Designing a minibinder against a DUF2383 protein

A phenylalanine stands out from a helix of our target, a DUF2383 domain-containing protein from Bacteroidota. Around it lies a largely hydrophobic patch bordered by charged side chains.

Target sequence: MSINKELLGIYQKALNQCRSAKLSYLKSADKQHLPEYKRFFNLQATVRNRIYNDLITLVNGKEVELDPSFLHNHNREEIMIATIGSEKQNAFSKAIESDESMIELMLQIMEIDVNSESQNGLIRFVEKLKNSLHTNRIFEKQSFLLREEKKVS

Starting binder, 88 residues: MSSFEGLSEDERLLVFMFVAMFRVLFERFLKRLRRNNPDLSGPDLEEAVERFIRETVDAYAKRSDASPRVVRAMRREAREIARERLRQ

Here is the predicted structure of the unmutated complex.
């Protein structure tokens, strides 16, 4: 009973971070001039959208109902926060922060939700997000090196 | 589309990043190459370009721990970029 409320709350936080990540990756794509970087960030956003939908499906299979007002209000507030965050914080940095928070929340869920289907789904999401973060580190290094090349030439 | 056939999303992300980097580096390479070798053409130009492609792909693949199929995709994309650019 209390575990169900706590577990549902953590699921809702993970969904919120996934939506925030998607929005932040879309903002990052809008800021890119190179077509391949736009494709990179748009694909990152698409992956978070798919994880979001898969996570919704997982929660719906537990015979608990997500609070519709929570999802509606959080989506609206997350859009506003991501917009303000982009003005005060780099959209790419926010996307990474949201991914890291999502991983932490999913690991917390895995410690509580012992259902094997939930475990298998969450493991897959965490691995996908960790690979994405590794790829993002490569992007950061590449962007730095390209700026240094401009200074020399 | 066929350049990315059989690649996972993570592999496609890596190729996207490589292509973006390669376009910038190739322009700089050509500018320096032509400045230092204004009469370079034909097989010698093709050899210099292929060497640059090989070295650039190999360095990127090492840093990103790219699989052989990703390396092949990077080489294919780099050669296409170079071919299109040299037509101009």
């Amino acid at each position: 009973m209390s575990i169900n409320k706590e577990l549902l709350g953590i699921y809702q936080k993970a969904l919120n971070q996934c939506r925030s990540a998607k929005l932040s990756y879309l903002k990052s794509a809008d800021k890119q001039h190179l077509p391949e970087y736009k494709r990179f960030f748009n694909l990152q956003a698409t992956v978070r959208n798919r994880i979001y939908n898969d996570l919704i499906t997982l929660v719906n299979g537990k015979e608990v109902e997500l609070d519709p007002s929570f999802l509606h209000n959080h989506n609206r507030e997350e859009i506003m926060i991501a917009t303000i965050g982009s003005e005060k914080q780099n959209a790419f940095s926010k996307a990474i922060e949201s991914d890291e928070s999502m991983i932490e929340l999913m690991l917390q869920i895995m410690e509580i939700d012992v259902n094997s289907e939930s475990q298998n789904g969450l493991i897959r999401f965490v691995e996908k997000l960790k690979n994405s973060l590794h790829t993002n580190r490569i992007f950061e290094k590449q962007s730095f090196l390209l700026r240094e090349e401009k200074k020399v030439s | 589309m066929s350049s990315f056939e059989g690649l996972s999303e993570d592999e496609r992300l890596l190729v996207f990043m490589f292509v973006a980097m390669f376009r910038v580096l190739f322009e700089r390479f050509l500018k320096r190459l032509r400045r230092n070798n204004p009469d370079l053409s034909g097989p010698d130009l093709e050899e210099a370009v292929e060497r640059f492609i090989r070295e650039t792909v190999d360095a990127y693949a090492k840093r990103s721990d790219a699989s052989p199929r990703v390396v092949r995709a990077m080489r294919r994309e780099a050669r296409e970029i170079a071919r299109e650019r040299l037509r101009q």

That phenylalanine is the target's F40, and the binder's first helix lies across it. Each trial swaps binder residues in the best design so far, which we call the reference. All structures and outcomes here come from computation, with nothing measured at the bench.

1. Would M21N tighten or loosen the grip on the target? Prediction: loosen it, by a lot. On the binder's first helix, M21 rests against the target's Q142. With asparagine, no reliable bound arrangement emerges, perhaps because a short, polar side chain cannot fill the same space.

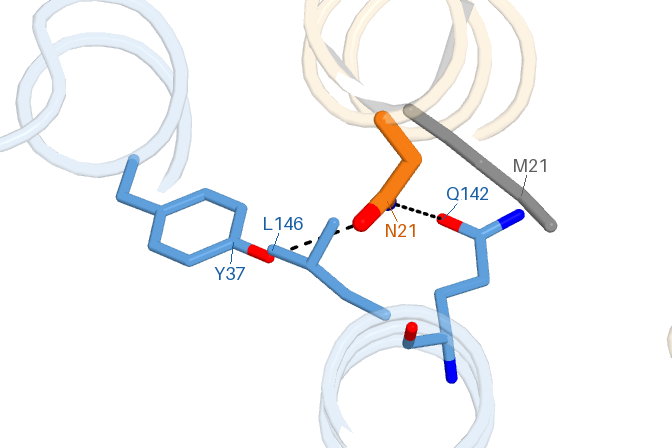
M21N, with the old side chain gray, the new one orange, and target residues Y37, Q142 and L146 blue. Each close-up shows one of several predicted models, with close polar atoms joined by dashes; only those that persist from model to model count as bonds in the text.

2. Tighter or looser binding after E9I and L13F? Prediction: much looser. The binder's E9 forms salt bridges with the target's R50 and K128, while its L13 nestles against the target's F40, L43 and Q44. The variant cannot be placed with confidence; lost charge, added bulk or both could be responsible.

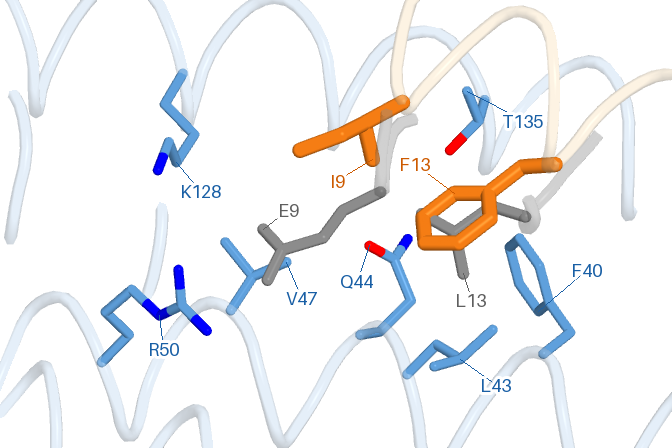
E9I and L13F among target residues including F40, L43, R50 and K128.

3. Is binding lost with E9R and V24F? Prediction: yes, it declines steeply. Arginine brings positive charge toward the target's positive R50 and K128, and phenylalanine enlarges a side chain facing the target's L146. Either might explain why no convincing complex forms.

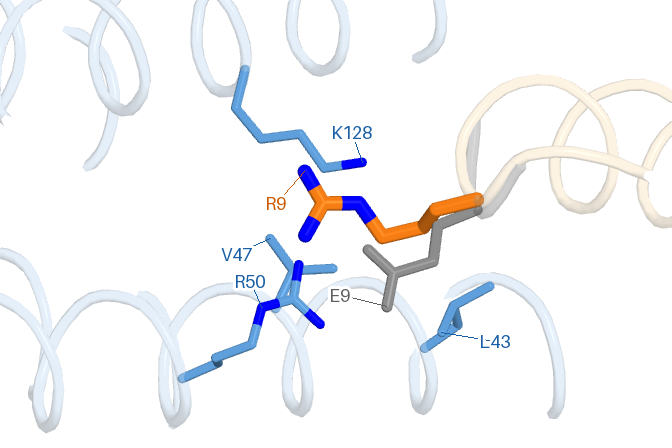
E9R laid onto the earlier pose, near target L43, V47, R50 and K128.

4. Does L14I weaken the interaction with the target? Prediction: no, the interaction tightens. The binder's L14 only grazes the target's I138, and isoleucine makes no lasting contact, so the contacts do not explain the gain. L14I enters the reference.

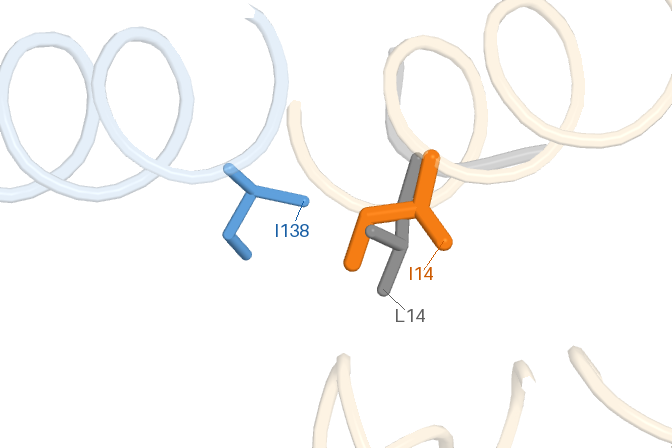
L14I beside target I138.

5. Does R23I improve binding, or is it a liability? Prediction: it's a serious liability. The binder's R23 lies against the target's E36 and pairs with its charge. Isoleucine cannot form that salt bridge, which plausibly explains why the binder's placement becomes uncertain.

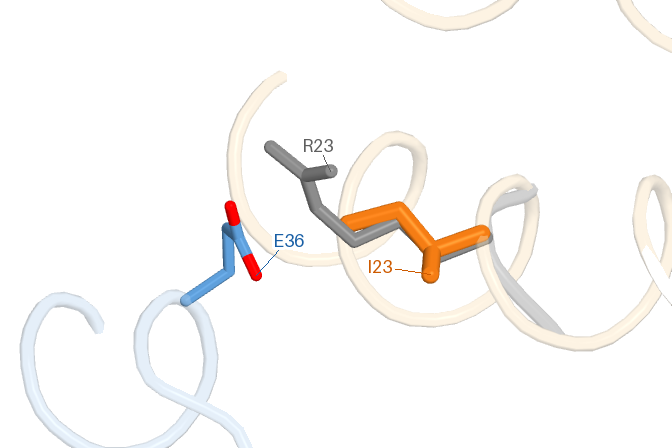
R23I laid onto the earlier pose, beside target E36.

6. Would M17F with R63E tighten or loosen the grip? Prediction: loosen it greatly. The binder's M17 fits among the target's F40, T135, I138 and F139, whereas its R63, on the second helix, has no steady partner. No dependable complex results. A rigid ring may fit less well than flexible methionine, but this trial cannot separate the swaps.

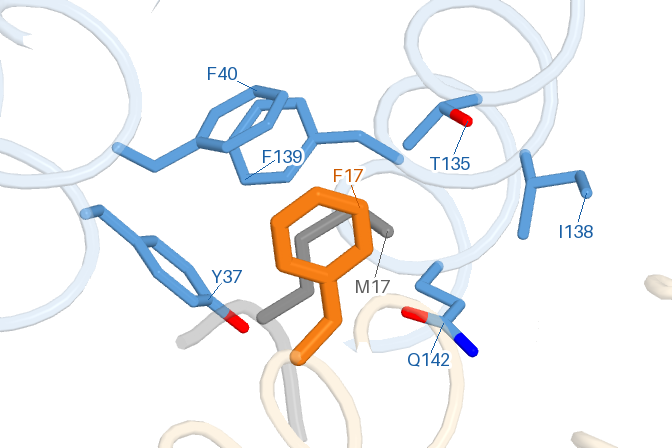
M17F among target Y37, F40, T135, I138, F139 and Q142.

7. Tighter or looser after L13A? Prediction: far looser. In the reference, leucine reaches the target's F40, L43, Q44 and T135; alanine reaches only F40. Since this swap comes alone, we can infer that leucine's hydrophobic bulk matters here.

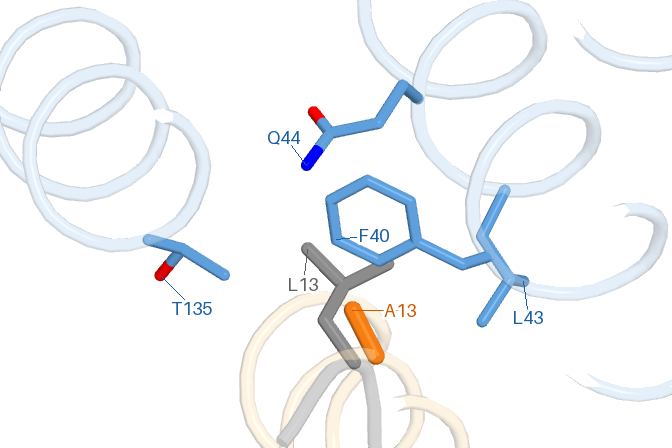
L13A against target F40, L43, Q44 and T135.

8. Is binding lost with M1A and E9V? Prediction: yes, it falls sharply. The binder's M1 sits in a loop without lasting target contact, so suspicion falls on valine, which cannot pair with the target's R50 and K128. That remains an inference, as the variant has no trustworthy pose.

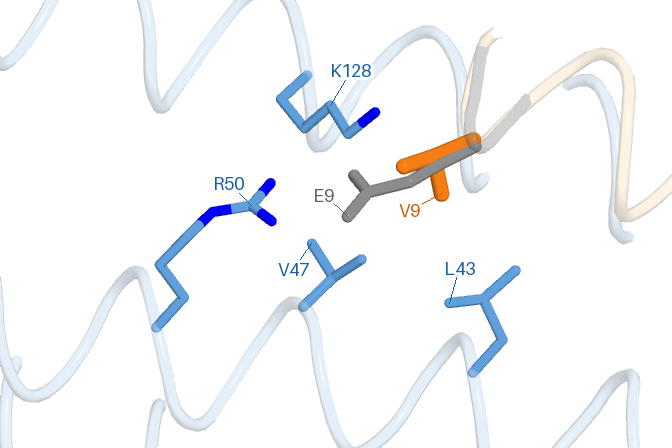
E9V laid onto the earlier pose, near target L43, V47, R50 and K128.

9. Do E9D and A20G weaken the interaction? Prediction: no, it tightens. Aspartate keeps the salt bridge to the target's R50, gives up K128, and touches V47 as well as L43. Alanine leaned on the target's Y37, which glycine only skims, along with L34 and E36. The binder's F16 also gains the target's L43. Smaller side chains may let the helix settle better, and both swaps are carried forward.

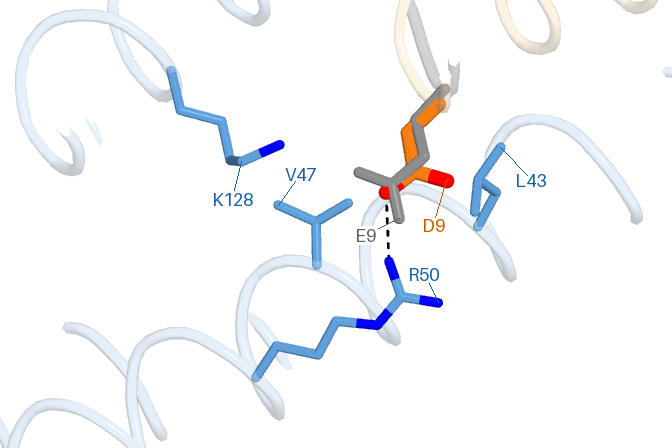
E9D near target L43, V47, R50 and K128.

10. Do D9L and R28K improve binding, or are they a liability? Prediction: a heavy liability. Leucine loses aspartate's hold on the target's L43, V47 and R50. The binder's R28 bridged to the target's E149 and hydrogen-bonded to the backbone of its L146; lysine merely brushes the target's K150. The binder shifts, perhaps because both ends of the interface lose polar anchors.

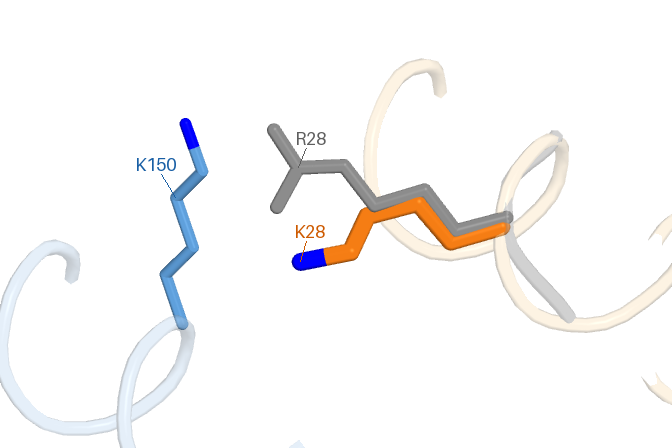
R28K near target K150, with the old binder laid onto the new pose.

11. Would V24I with R63E tighten or loosen the grip? Prediction: tighten it. Isoleucine keeps valine's contact with the target's L146 and extends to its L34. Where arginine hardly met the target's I138, glutamate forms a salt bridge with its K141. Fuller packing and complementary charge may each help, and both swaps join the reference.

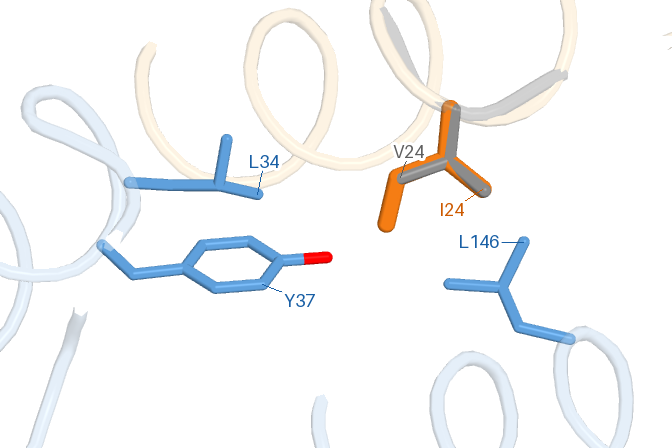
V24I among target L34, Y37 and L146.

12. Tighter or looser after M17F and M21N? Prediction: much looser. The binder's M17 occupies the patch around the target's F40, and its M21 now lies against the target's Q142 and L146. Replacing both leaves no credible bound pose, echoing the earlier result for M21N alone.

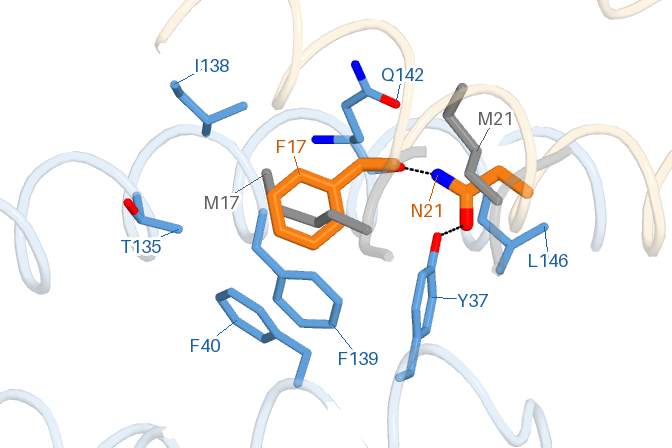
M17F and M21N among target residues including F40, F139, Q142 and L146.

13. Is binding lost with F16W and M17F? Prediction: yes, it drops a long way. Tryptophan stays on the target's R39 and F40 but trades L43 for E36. Phenylalanine gains the target's Y37, yet loses T135 and the backbone hydrogen bond to Q142. The binder's Y60 also loses its hydrogen bond to that glutamine, suggesting that the larger side chains disturb the fit.

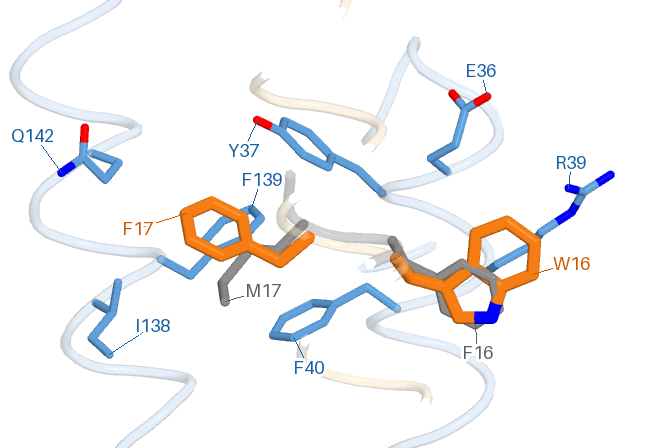
F16W and M17F among target residues including E36, Y37, F40 and Q142.

14. Do D10H and F16W weaken the interaction? Prediction: no, it is essentially unaffected. Histidine rests against the target's N131, where aspartate made a hydrogen bond, and tryptophan again trades the target's L43 for E36. This points toward M17F as the trouble in the previous trial, although D10H could be masking a cost. The reference stays as it is.

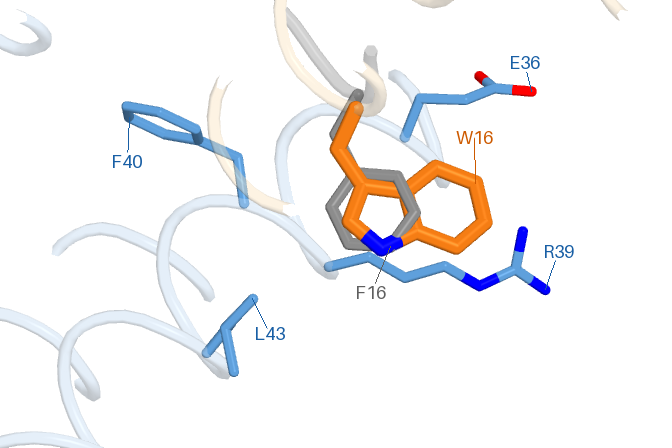
F16W beside target E36, R39, F40 and L43.

15. Do L13N and E63D improve binding, or are they a liability? Prediction: a major liability. Asparagine loses leucine's contacts with the target's F40, L43 and Q44. Aspartate loses the bridge to the target's K141 and only grazes its H134. Polarity in a greasy spot and a shorter reach may both hurt, but the binder adopts a different pose, which blurs cause and effect.

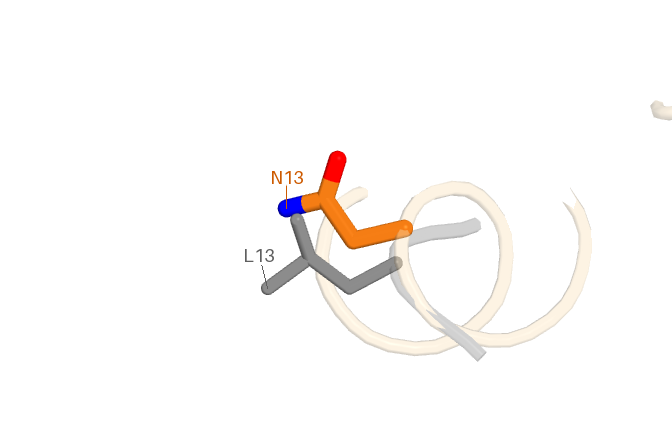
L13N, with the old binder laid onto the new pose.

16. Would M17V with R28H tighten or loosen the grip? Prediction: loosen it severely. Valine still meets the target's F40 and F139 but no longer T135 or I138. Histidine gives up arginine's bonds to the target's E149 and L146 backbone. Both replacements seem too short for their jobs.

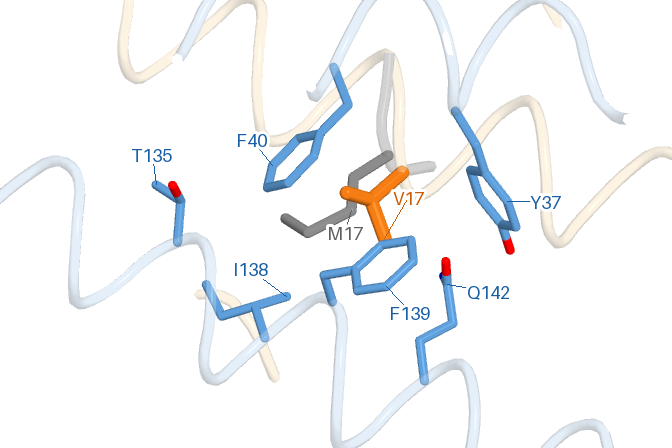
M17V among target residues including F40, T135, I138 and F139.

17. Tighter or looser after V19G and Y60F? Prediction: far looser. Glycine abandons valine's contact with the target's E36. On the second helix, phenylalanine touches the target's Q142 and L145 but lacks the hydroxyl that bonded to Q142. The binder's D9 and D10 lose contacts too, so the damage may extend beyond the swapped positions.

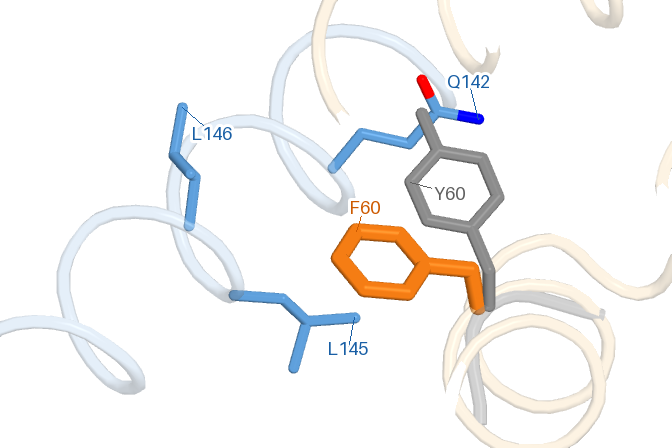
Y60F near target Q142, L145 and L146, with the old binder laid onto the new pose.

18. Is binding lost with L13A and R23H? Prediction: yes, it declines greatly. Alanine again keeps only the target's F40, histidine loses the salt bridge to its E36, and the binder slides. Each position has already proved sensitive alone, so both swaps probably contribute.

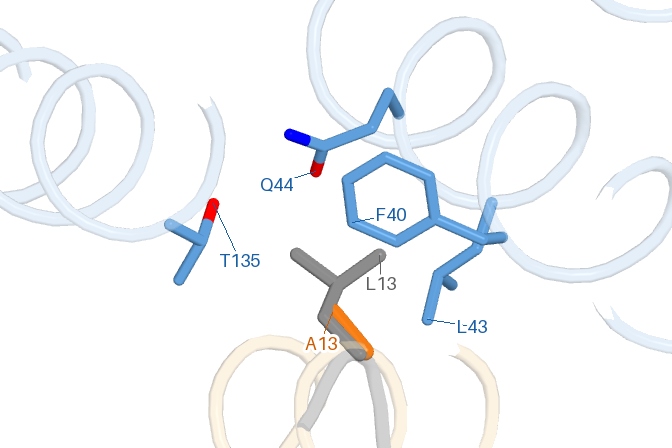
L13A beside target F40, L43, Q44 and T135.

The best design is the reference from trial 11, carrying E9D, L14I, A20G, V24I and R63E. Its interface is modelled with confidence, and it is predicted to bind far better than the start.

Final sequence: MSSFEGLSDDERLIVFMFVGMFRILFERFLKRLRRNNPDLSGPDLEEAVERFIRETVDAYAKESDASPRVVRAMRREAREIARERLRQ

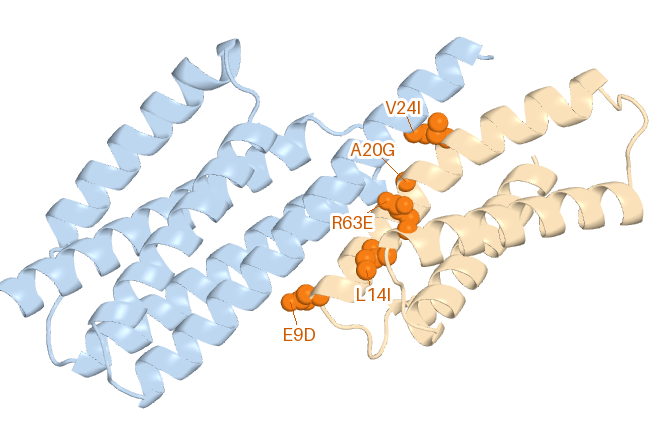
The final complex, target pale blue and binder pale orange, with side chains that differ from the start as orange spheres.

So what does this target want? At the center, the predictions favor hydrophobic side chains of well-matched size: the binder's L13, F16 and M17 around the target's F40, and its M21 and I24 toward the target's L146. Tryptophan appears tolerable at binder position 16. The binder's I14 is favored for no visible reason, while its G20 is tested only alongside D9.

Around that center, they favor complementary polar groups. The binder carries an acid at 9 near the target's R50, though that salt bridge is absent from the final model. It presents arginines at 23 and 28 to the target's E36 and E149, tyrosine at 60 to the target's Q142, and glutamate at 63 to the target's K141.

Single swaps argue against shrinking the binder's L13, making its M21 short and polar, or stripping the charge from its R23. Paired swaps argue, less directly, against replacing its M17 or R28, removing the acid at 9, or giving up V19 and the hydroxyl of Y60.